A nanobody against a GIY-YIG nuclease family protein

The target is a GIY-YIG nuclease family protein, and the binder is a nanobody.

Target, numbered sequentially: MPQHEYFVYIMASSTGTLYVGVTSNLEKRVVEHQQGLIEGFTKKYGCNKLIYFEQTSDVRSALEREKQIKNWRREKKQNLLKTLNPQWKDLSLEW

Starting nanobody, numbered the same way: QVQLQESGGGLVQAGGSLRLSCAASGNISSSYYIGWYRQAPGKEREFVAAIFRRGGTNYADSVKGRFTISRDNAKNTVYLQMNSLKPEDTAVYYCASGSRNYWGQGTQVTVSS

This is the structural model for those sequences.
Amino acid sequence: MPQHEYFVYIMASSTGTLYVGVTSNLEKRVVEHQQGLIEGFTKKYGCNKLIYFEQTSDVRSALEREKQIKNWRREKKQNLLKTLNPQWKDLSLEW
Amino acid sequence: QVQLQESGGGLVQAGGSLRLSCAASGNISSSYYIGWYRQAPGKEREFVAAIFRRGGTNYADSVKGRFTISRDNAKNTVYLQMNSLKPEDTAVYYCASGSRNYWGQGTQVTVSS
């Protein structure tokens, strides 16, 4: 059982709108997005599909990584997706 | 500390086959995914294939239909079956777990024409 795991993740809408987040509990956070329980961007734009994630045991690394990815242009975020999920599958259906 | 050990590389003629293995020191079923990546001389590391905890798979377009990723939980090992090999598949192949901070030493695959 991992004791301290952090995830940087990307959600997408059906039209390709992207949201970058960080969490210590990926499964719970993704479900909360999908159920519309989190006010703001993902609810407004329907970003319900998990299209990328990475994990680390270091919270500072996770926070810096999330900030880094948030600042990228869309093309660079899409290149990151290609390193795991080139077909934009909903990865929450795979775990 | 999770360690991954690749094996199964070698020299093979074009059109041939190889099967790579990725043996993990920890329980691979605790990882959300395990993936194969490769790096040719002078090029950046690129995605090859991934297998997810429930068995779903993703492939780079360049290897679709030729490579198959699979997992044997009893042996704590992920495999990459590589068929119809081409010279452009020549590279060092690496496996990585979901953290992607832990890379094995890699295994060399060389495909001669």
């Amino acid at each position: 059982m991992p004791q301290h795991e952090y995830f940087v993740y990307i959600m997408a809408s059906s039209t390709g709108t992207l949201y970058v987040g960080v969490t210590s509990n990926l499964e719970k956070r993704v479900v909360e997005h999908q159920q519309g329980l989190i006010e703001g961007f993902t609810k407004k734009y329907g970003c319900n599909k998990l299209i990328y994630f990475e994990q680390t045991s270091d919270v500072r690394s996770a926070l810096e990584r999330e900030k880094q990815i948030k600042n990228w242009r869309r093309e660079k975020k899409q290149n990151l997706l290609k390193t795991l999920n080139p077909q934009w599958k909903d990865l929450s259906l795979e775990w | 500390q999770v360690q991954l050990q690749e094996s199964g590389g070698g020299l093979v003629q074009a059109g041939g086959s190889l099967r790579l293995s990725c043996a993990a020191s920890g329980n691979i079923s605790s990882s959300y995914y395990i993936g194969w990546y490769r790096q040719a001389p002078g090029k950046e590391r690129e995605f090859v294939a991934a297998i997810f905890r429930r068995g779903g798979t993703n492939y780079a377009d360049s290897v679709k239909g030729r490579f198959t990723i699979s997992r044997d939980n009893a042996k704590n090992t992920v495999y990459l079956q590589m068929n119809s090999l081409k010279p452009e598949d020549t590279a060092v192949y690496y496996c990585a777990s979901g953290s992607r901070n832990y890379w094995g030493q890699g295994t060399q695959v060389t495909v001669s024409s």

The structures and the binding effects described here were all computed, and none was measured in the laboratory.

The first mutant was Y32L + N58L, set against the starting nanobody as the reference. The predicted effect was strongly negative, so the reference stayed as it was. In the reference, Y32 in CDR1 lay against the target's F7, E27, F53 and W95 and hydrogen-bonded to E27. N58 in CDR2 used its side chain to hydrogen-bond to the backbone of the target's L84, and also bonded to N85 and K89. The mutant could not be placed reliably on the target. A likely reason is that leucine cannot form hydrogen bonds through its side chain at either position, though the pair does not show which change mattered more.

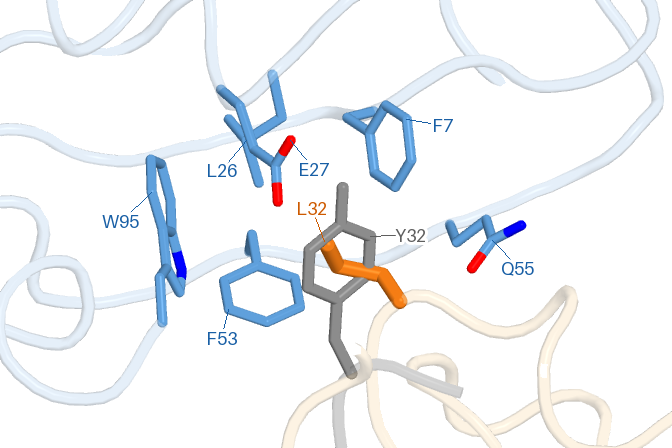
Close-up of Y32L, with the old side chain in gray, the new one in orange and target residues including F7, E27, F53 and W95 in blue. In every panel, a dashed line is a polar contact in that particular model; the text follows the consensus of the predictions, so the two can differ.

Next came Y32R + T57D. This mutant was predicted to be strongly deleterious, and the reference was kept. Y32 had the same aromatic and acidic surroundings as before, while T57 in CDR2 met the target's K89 through a backbone hydrogen bond. The model gave no dependable placement for either new residue. Arginine could in principle have been drawn to the acidic E27, but it lacks the aromatic ring that tyrosine set among F7, F53 and W95, and that loss may have outweighed the attraction.

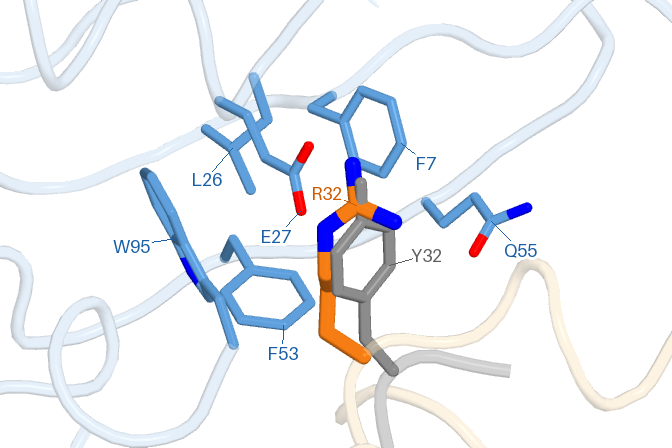
Close-up of Y32R beside target residues F7, E27, F53 and W95.

The mutant G56R + G98T changed one glycine in CDR2 and one in CDR3. Its predicted effect was negative by a wide margin, and it was not carried forward. G56 had only grazed the target's E94, and G98 had shared a backbone-to-backbone hydrogen bond with Q55. The mutant's binding pose was too uncertain to read. An arginine near E94 looks reasonable on charge alone, so the contacts do not explain the result or say which change was responsible.

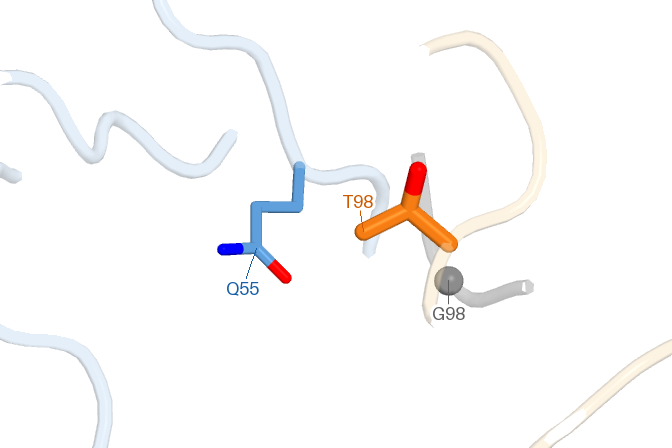
Close-up of G98T beside target residue Q55.

In Y32S + R54W, both changes fell near the target's W95. The mutant was predicted to be strongly deleterious, leaving the reference in place. Y32 filled the pocket formed by F7, E27, F53 and W95, while R54 in CDR2 lay along W95 and hydrogen-bonded to its backbone through the side chain. No trustworthy pose emerged for the mutant. Serine is probably too small to replace the contacts of a tyrosine ring; the effect of tryptophan at position 54 cannot be separated from it.

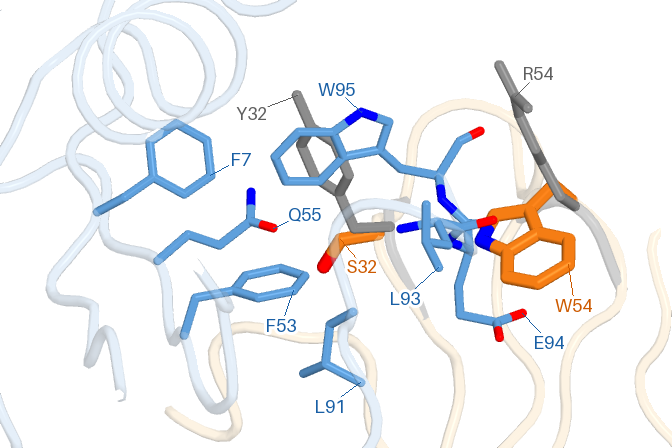
Close-up of Y32S and R54W, laid onto the earlier design's pose, with target residues including F7, F53, E94 and W95.

Y33K + T57S moved to the neighboring tyrosine in CDR1. The predicted effect was again strongly negative, and the reference did not change. Y33 rested against the target's F53 and L84, and its side chain hydrogen-bonded to the backbone of F53. The mutant had no reliable placement. Lysine swaps an aromatic ring for a flexible charged chain, a poor exchange beside phenylalanine and leucine. T57S is a much milder change, but this pair alone cannot clear it.

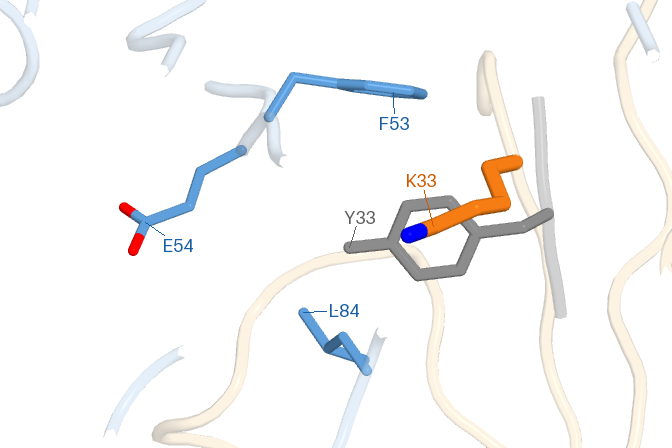
Close-up of Y33K beside target residues F53, E54 and L84.

Y33L + T57E tried a greasy side chain at position 33 and an acid at position 57. It was predicted to be deleterious, and by a large margin, so the reference remained. Leucine might seem at home near F53 and L84, yet the model could not settle on a pose. The likeliest shortfall is that leucine cannot replace the tyrosine's hydrogen bond to the backbone of F53. The glutamate at 57, despite lying near the target's K89, brought no visible rescue.

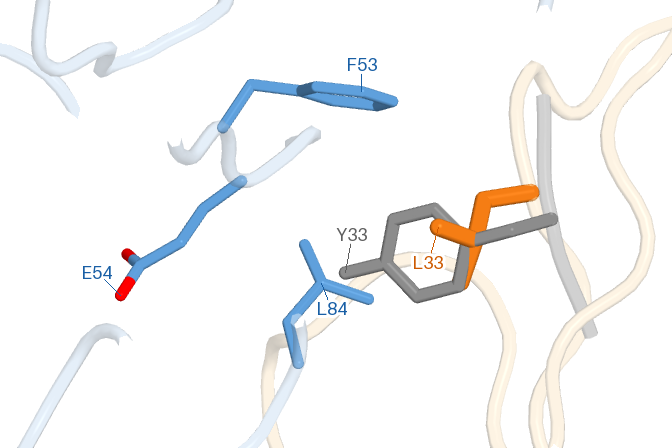
Close-up of Y33L beside target residues F53, E54 and L84.

I34V + S99N paired a change in CDR1 with one in CDR3. The predicted effect was positive, and this mutant became the reference. Position 34 had no steady contact with the target before or after. S99 had only brushed Q55, while N99 lightly touched both Q55 and T56. Nearby, R100 gained a side-chain hydrogen bond to the backbone of the target's T83. The larger, polar asparagine may suit the polar Q55 and T56, but the gain belongs to the pair, and the valine's share is unknown.

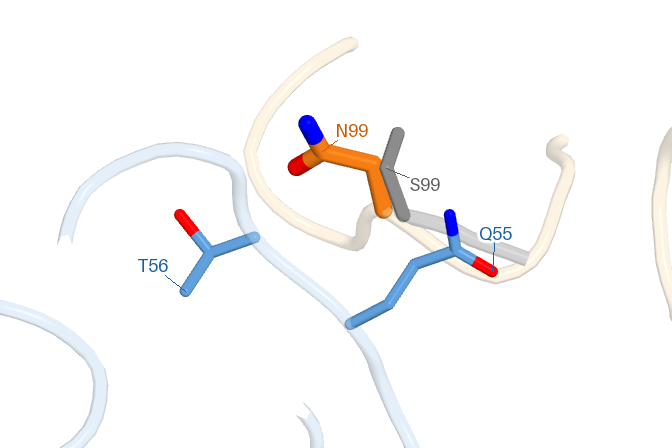
Close-up of S99N beside target residues Q55 and T56.

With V34 and N99 now in the reference, the next mutant was Y33R + Y59F. It was predicted to be strongly deleterious and was dropped. R33 still touched F53 but lost the contact with L84 and the hydrogen bond to the backbone of F53. F59 lost the light contact that Y59 had made with P86 and Q87. The whole pose shifted: S30 and Y32 gained backbone hydrogen bonds to Q55, and R53 formed a salt bridge with E5, while framework residues Y37 and F47 lost contacts with T83, L84 and P86. The new polar contacts apparently did not make up for those lost.

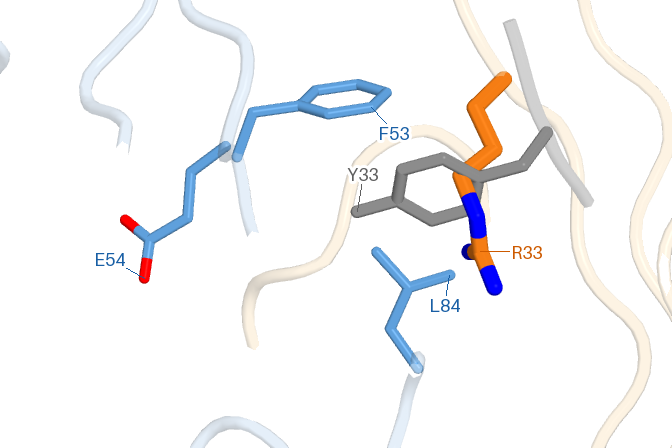
Close-up of Y33R beside target residues F53, E54 and L84.

F52R + R54K changed two CDR2 positions. The predicted effect was strongly negative, and the reference held. F52 lay against the target's L84, L91 and E94. In this reference R54 shared a backbone-to-backbone hydrogen bond with E94 and lay against E94 and W95. The mutant could not be docked with any certainty. Since lysine keeps the positive charge of arginine, the more suspect change is F52R, which puts a charge where an aromatic ring had met two leucines. That remains an inference, because the two were tried together.

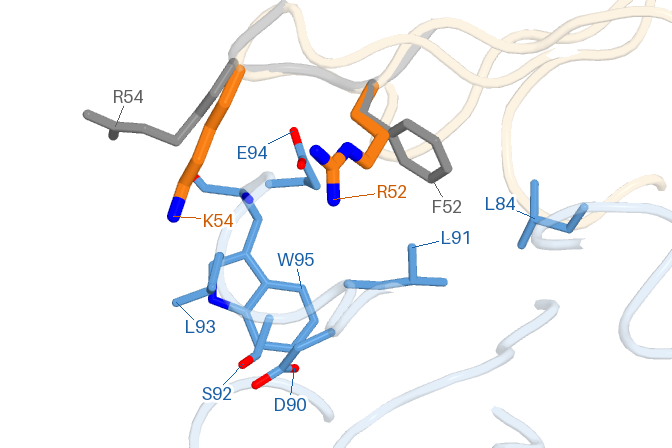
Close-up of F52R and R54K, laid onto the earlier design's pose, with target residues including L84, L91, E94 and W95.

Y33D + R100E introduced two acids. The mutant was predicted to be strongly deleterious, so nothing was carried forward. Y33 had its usual contacts with F53 and L84. R100 in CDR3 lay against Y52 and E54 and hydrogen-bonded to T83, including its backbone. The model found no dependable pose for the mutant. Reversing the charge at position 100 would set a glutamate near the target's own E54, where repulsion is expected, although the loss of Y33 may have been just as costly.

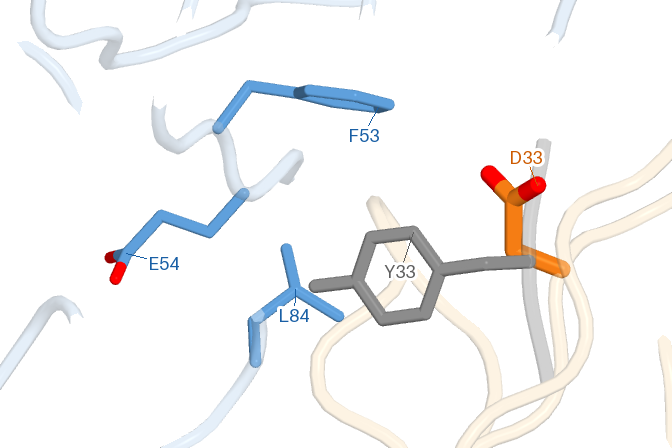
Close-up of Y33D, laid onto the earlier design's pose, beside target residues F53, E54 and L84.

G98E + N99F altered two neighbors in CDR3. The change was predicted to be beneficial, and the mutant became the new reference. E98 kept the backbone-to-backbone hydrogen bond with Q55 and added side-chain contact with the same residue. F99 lay firmly against Q55 and T56, which N99 had only grazed. The likely benefit is the extra surface covered by two larger side chains, though the pair does not divide the credit.

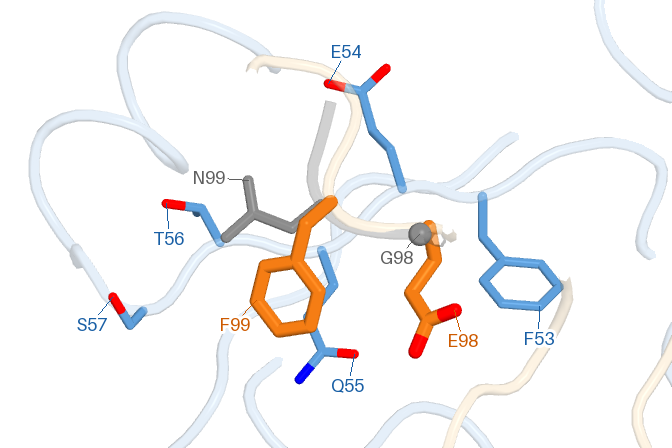
Close-up of G98E and N99F with target residues including F53, Q55 and T56.

Y32R + Y59G brought arginine back to position 32, now with E98 and F99 in the reference. It was predicted to be strongly deleterious, and the reference was unchanged. Y32 still had its contacts with F7, E27, F53 and W95, while Y59 lightly touched P86 and Q87. The mutant had no reliable pose. As before, the missing aromatic ring at 32 is a plausible cause, and glycine at 59 also removes a whole side chain.

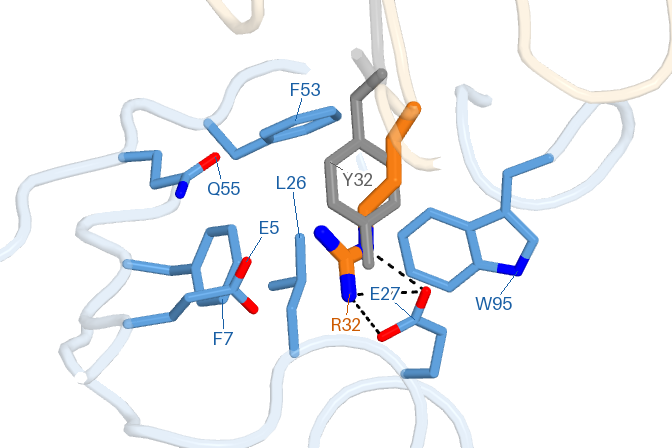
Close-up of Y32R with target residues including F7, E27, F53 and W95.

Y33M + F52N changed two aromatic residues at once. The predicted effect was strongly negative, and the mutant was set aside. Y33 had met F53 and L84, and F52 had met L84, L91 and E94, so both lay against L84. Neither replacement could be placed with confidence. The mutant gave up two aromatic rings on a largely nonpolar patch, which probably weakened the predicted contact there, but the cost of each cannot be told apart.

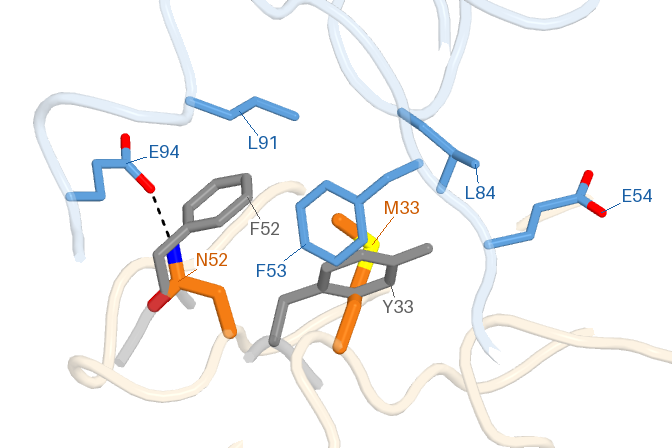
Close-up of Y33M and F52N beside target residues F53, E54, L84, L91 and E94.

E98N + F99N returned to the CDR3 pair. It was predicted to be strongly deleterious, and the reference kept E98 and F99. N98 still lay against Q55 and hydrogen-bonded to it through the side chain, but the backbone-to-backbone bond was gone. N99 only skimmed Q55 and no longer reached T56. Asparagine at 99 had been acceptable earlier beside G98, so it is not ruled out in itself; here the smaller, polar side chain probably could not supply the contact made by phenylalanine.

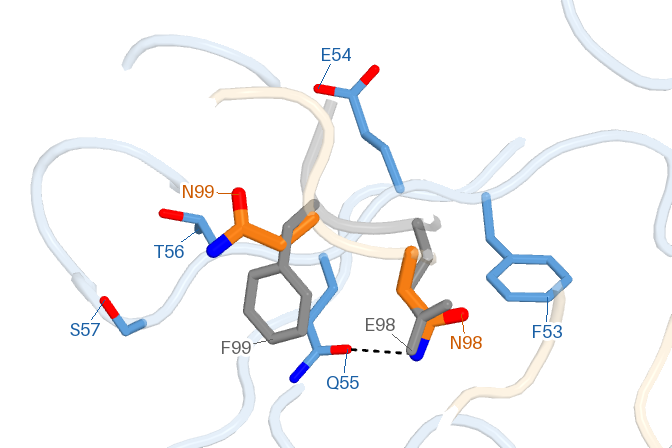
Close-up of E98N and F99N with target residues including F53, Q55 and T56.

Y33L + F99I put aliphatic side chains in place of two aromatic ones. The predicted effect was negative, again by a large margin, and the reference stood. Y33 had been held by F53 and L84, and F99 by Q55 and T56. The mutant's pose could not be trusted. Leucine at 33 had also fared badly beside a different partner, which fits the idea that the tyrosine's hydrogen bond matters; the part played by isoleucine at 99 stays open.

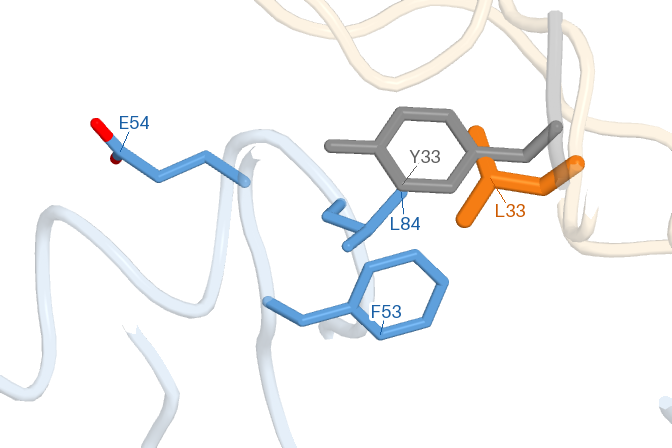
Close-up of Y33L beside target residues F53, E54 and L84.

Y32I + E98S gave a mutant whose contacts could be followed more closely. It was predicted to be strongly deleterious, and neither change was kept. I32 still touched F53 and W95 but lost F7 and E27, including the hydrogen bond to E27. S98 lost its contacts with Q55 and touched F53 instead. The pose shifted, and Y33 lost both L84 and its hydrogen bond to the backbone of F53. New contacts from Y37 to L84, R54 to W95 and F99 to Y52 did not offset this. Isoleucine's inability to hydrogen-bond through its side chain is a probable part of the cause.

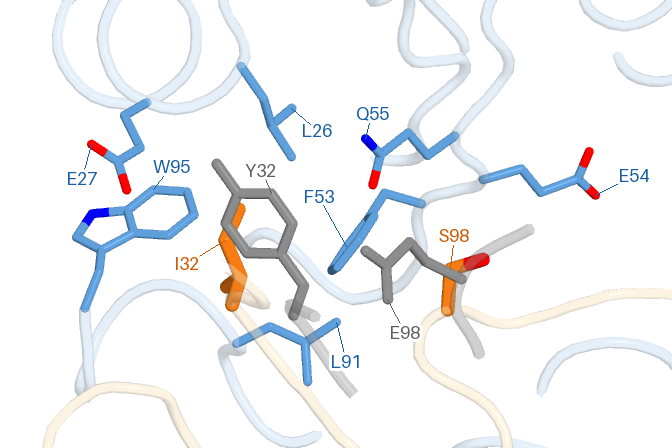
Close-up of Y32I and E98S with target residues including E27, F53, Q55 and W95.

S31F + T57S combined a change in CDR1 with a small one in CDR2. The predicted effect was positive, and this mutant became the reference. Position 31 had no steady contact with the target either before or after, even as phenylalanine. S57 kept the backbone hydrogen bond to K89 that T57 had made. The contacts therefore do not explain the improvement, and neither change can be given the credit.

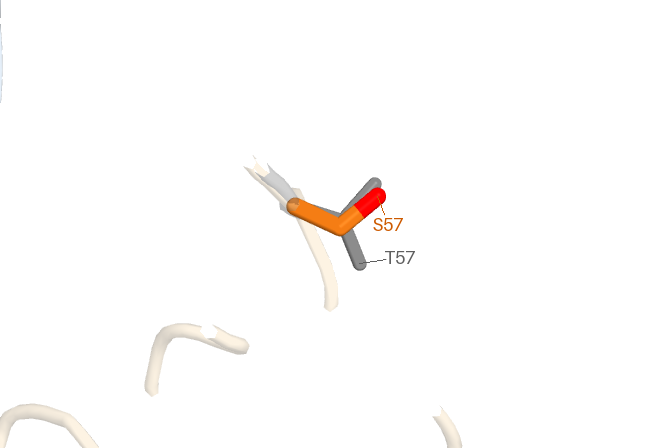
Close-up of T57S, where no target residue is close enough to be drawn.

Y33F + S57G was a subtle mutant, removing one hydroxyl group at each position. Even so, it was predicted to be strongly deleterious, and the reference was retained. F33 still lay against F53 and L84 but lost the hydrogen bond to the backbone of F53. G57 kept its backbone hydrogen bond to K89, while F99 lost its contact with T56. The missing bond at position 33 is the most direct explanation, though the added flexibility of glycine may also have contributed.

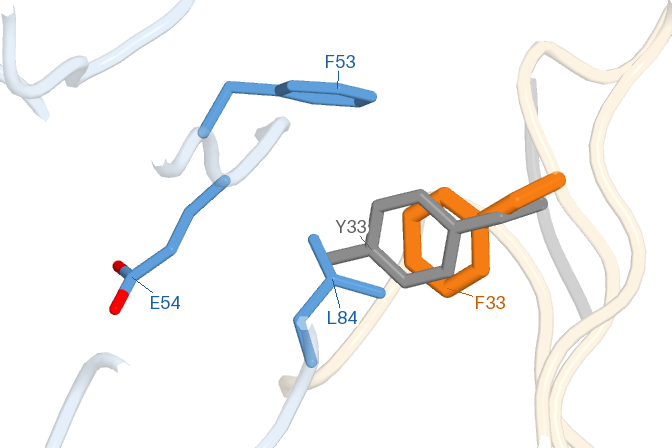
Close-up of Y33F beside target residues F53, E54 and L84.

The best design overall was therefore the S31F + T57S mutant, which also carried I34V, G98E and F99 in place of the original S99. Its predicted improvement over the starting nanobody was large.

Final nanobody: QVQLQESGGGLVQAGGSLRLSCAASGNISSFYYVGWYRQAPGKEREFVAAIFRRGGSNYADSVKGRFTISRDNAKNTVYLQMNSLKPEDTAVYYCASEFRNYWGQGTQVTVSS

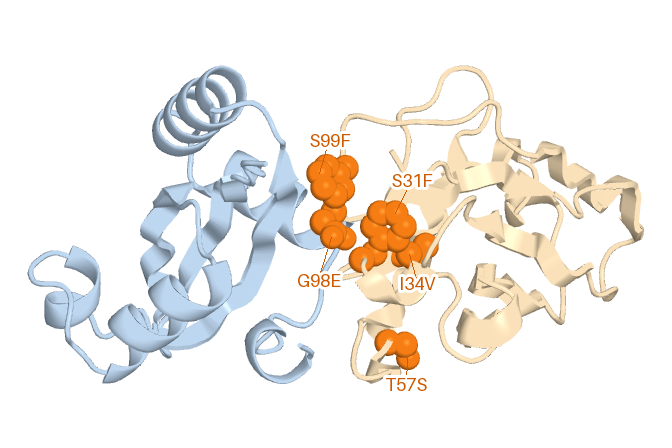
The whole final complex, with the target in pale blue, the binder in pale orange and the side chains that differ from the start as orange spheres.

For this target, the predictions favor keeping two tyrosines in CDR1. Y32 suits the pocket of F7, E27, F53 and W95, where it offers both a ring and a hydrogen bond; leucine, isoleucine, serine and arginine all came out far worse there. Y33 needs to lie against F53 and L84 while bonding to the backbone of F53. Lysine, arginine, aspartate, leucine, methionine and even phenylalanine failed at that position. Every one of these changes had a partner, so the evidence is consistent rather than isolated.

In CDR2, the predictions favor an aromatic residue at F52, against L84 and L91, over arginine or asparagine. They also favor N58 for its polar contacts with L84, N85 and K89, and R54 beside E94 and W95, though the evidence at both is thinner. Position 57 meets K89 through its backbone, and serine is acceptable there; aspartate, glutamate and glycine appeared only in mutants that fared badly, always beside a change at Y32 or Y33.

In CDR3, the favored combination is E98 with F99, covering Q55 and T56, with R100 reaching Y52 and T83. Small or polar replacements at 98 and 99 together are best avoided, as is an acid at 100, with the caution that the latter was tried only alongside Y33D. The framework residues Y37 and F47 support the T83 to P86 stretch and were never varied. F31 and V34 came along with favorable mutants, but they make no steady contact with the target, so they teach little about what it wants.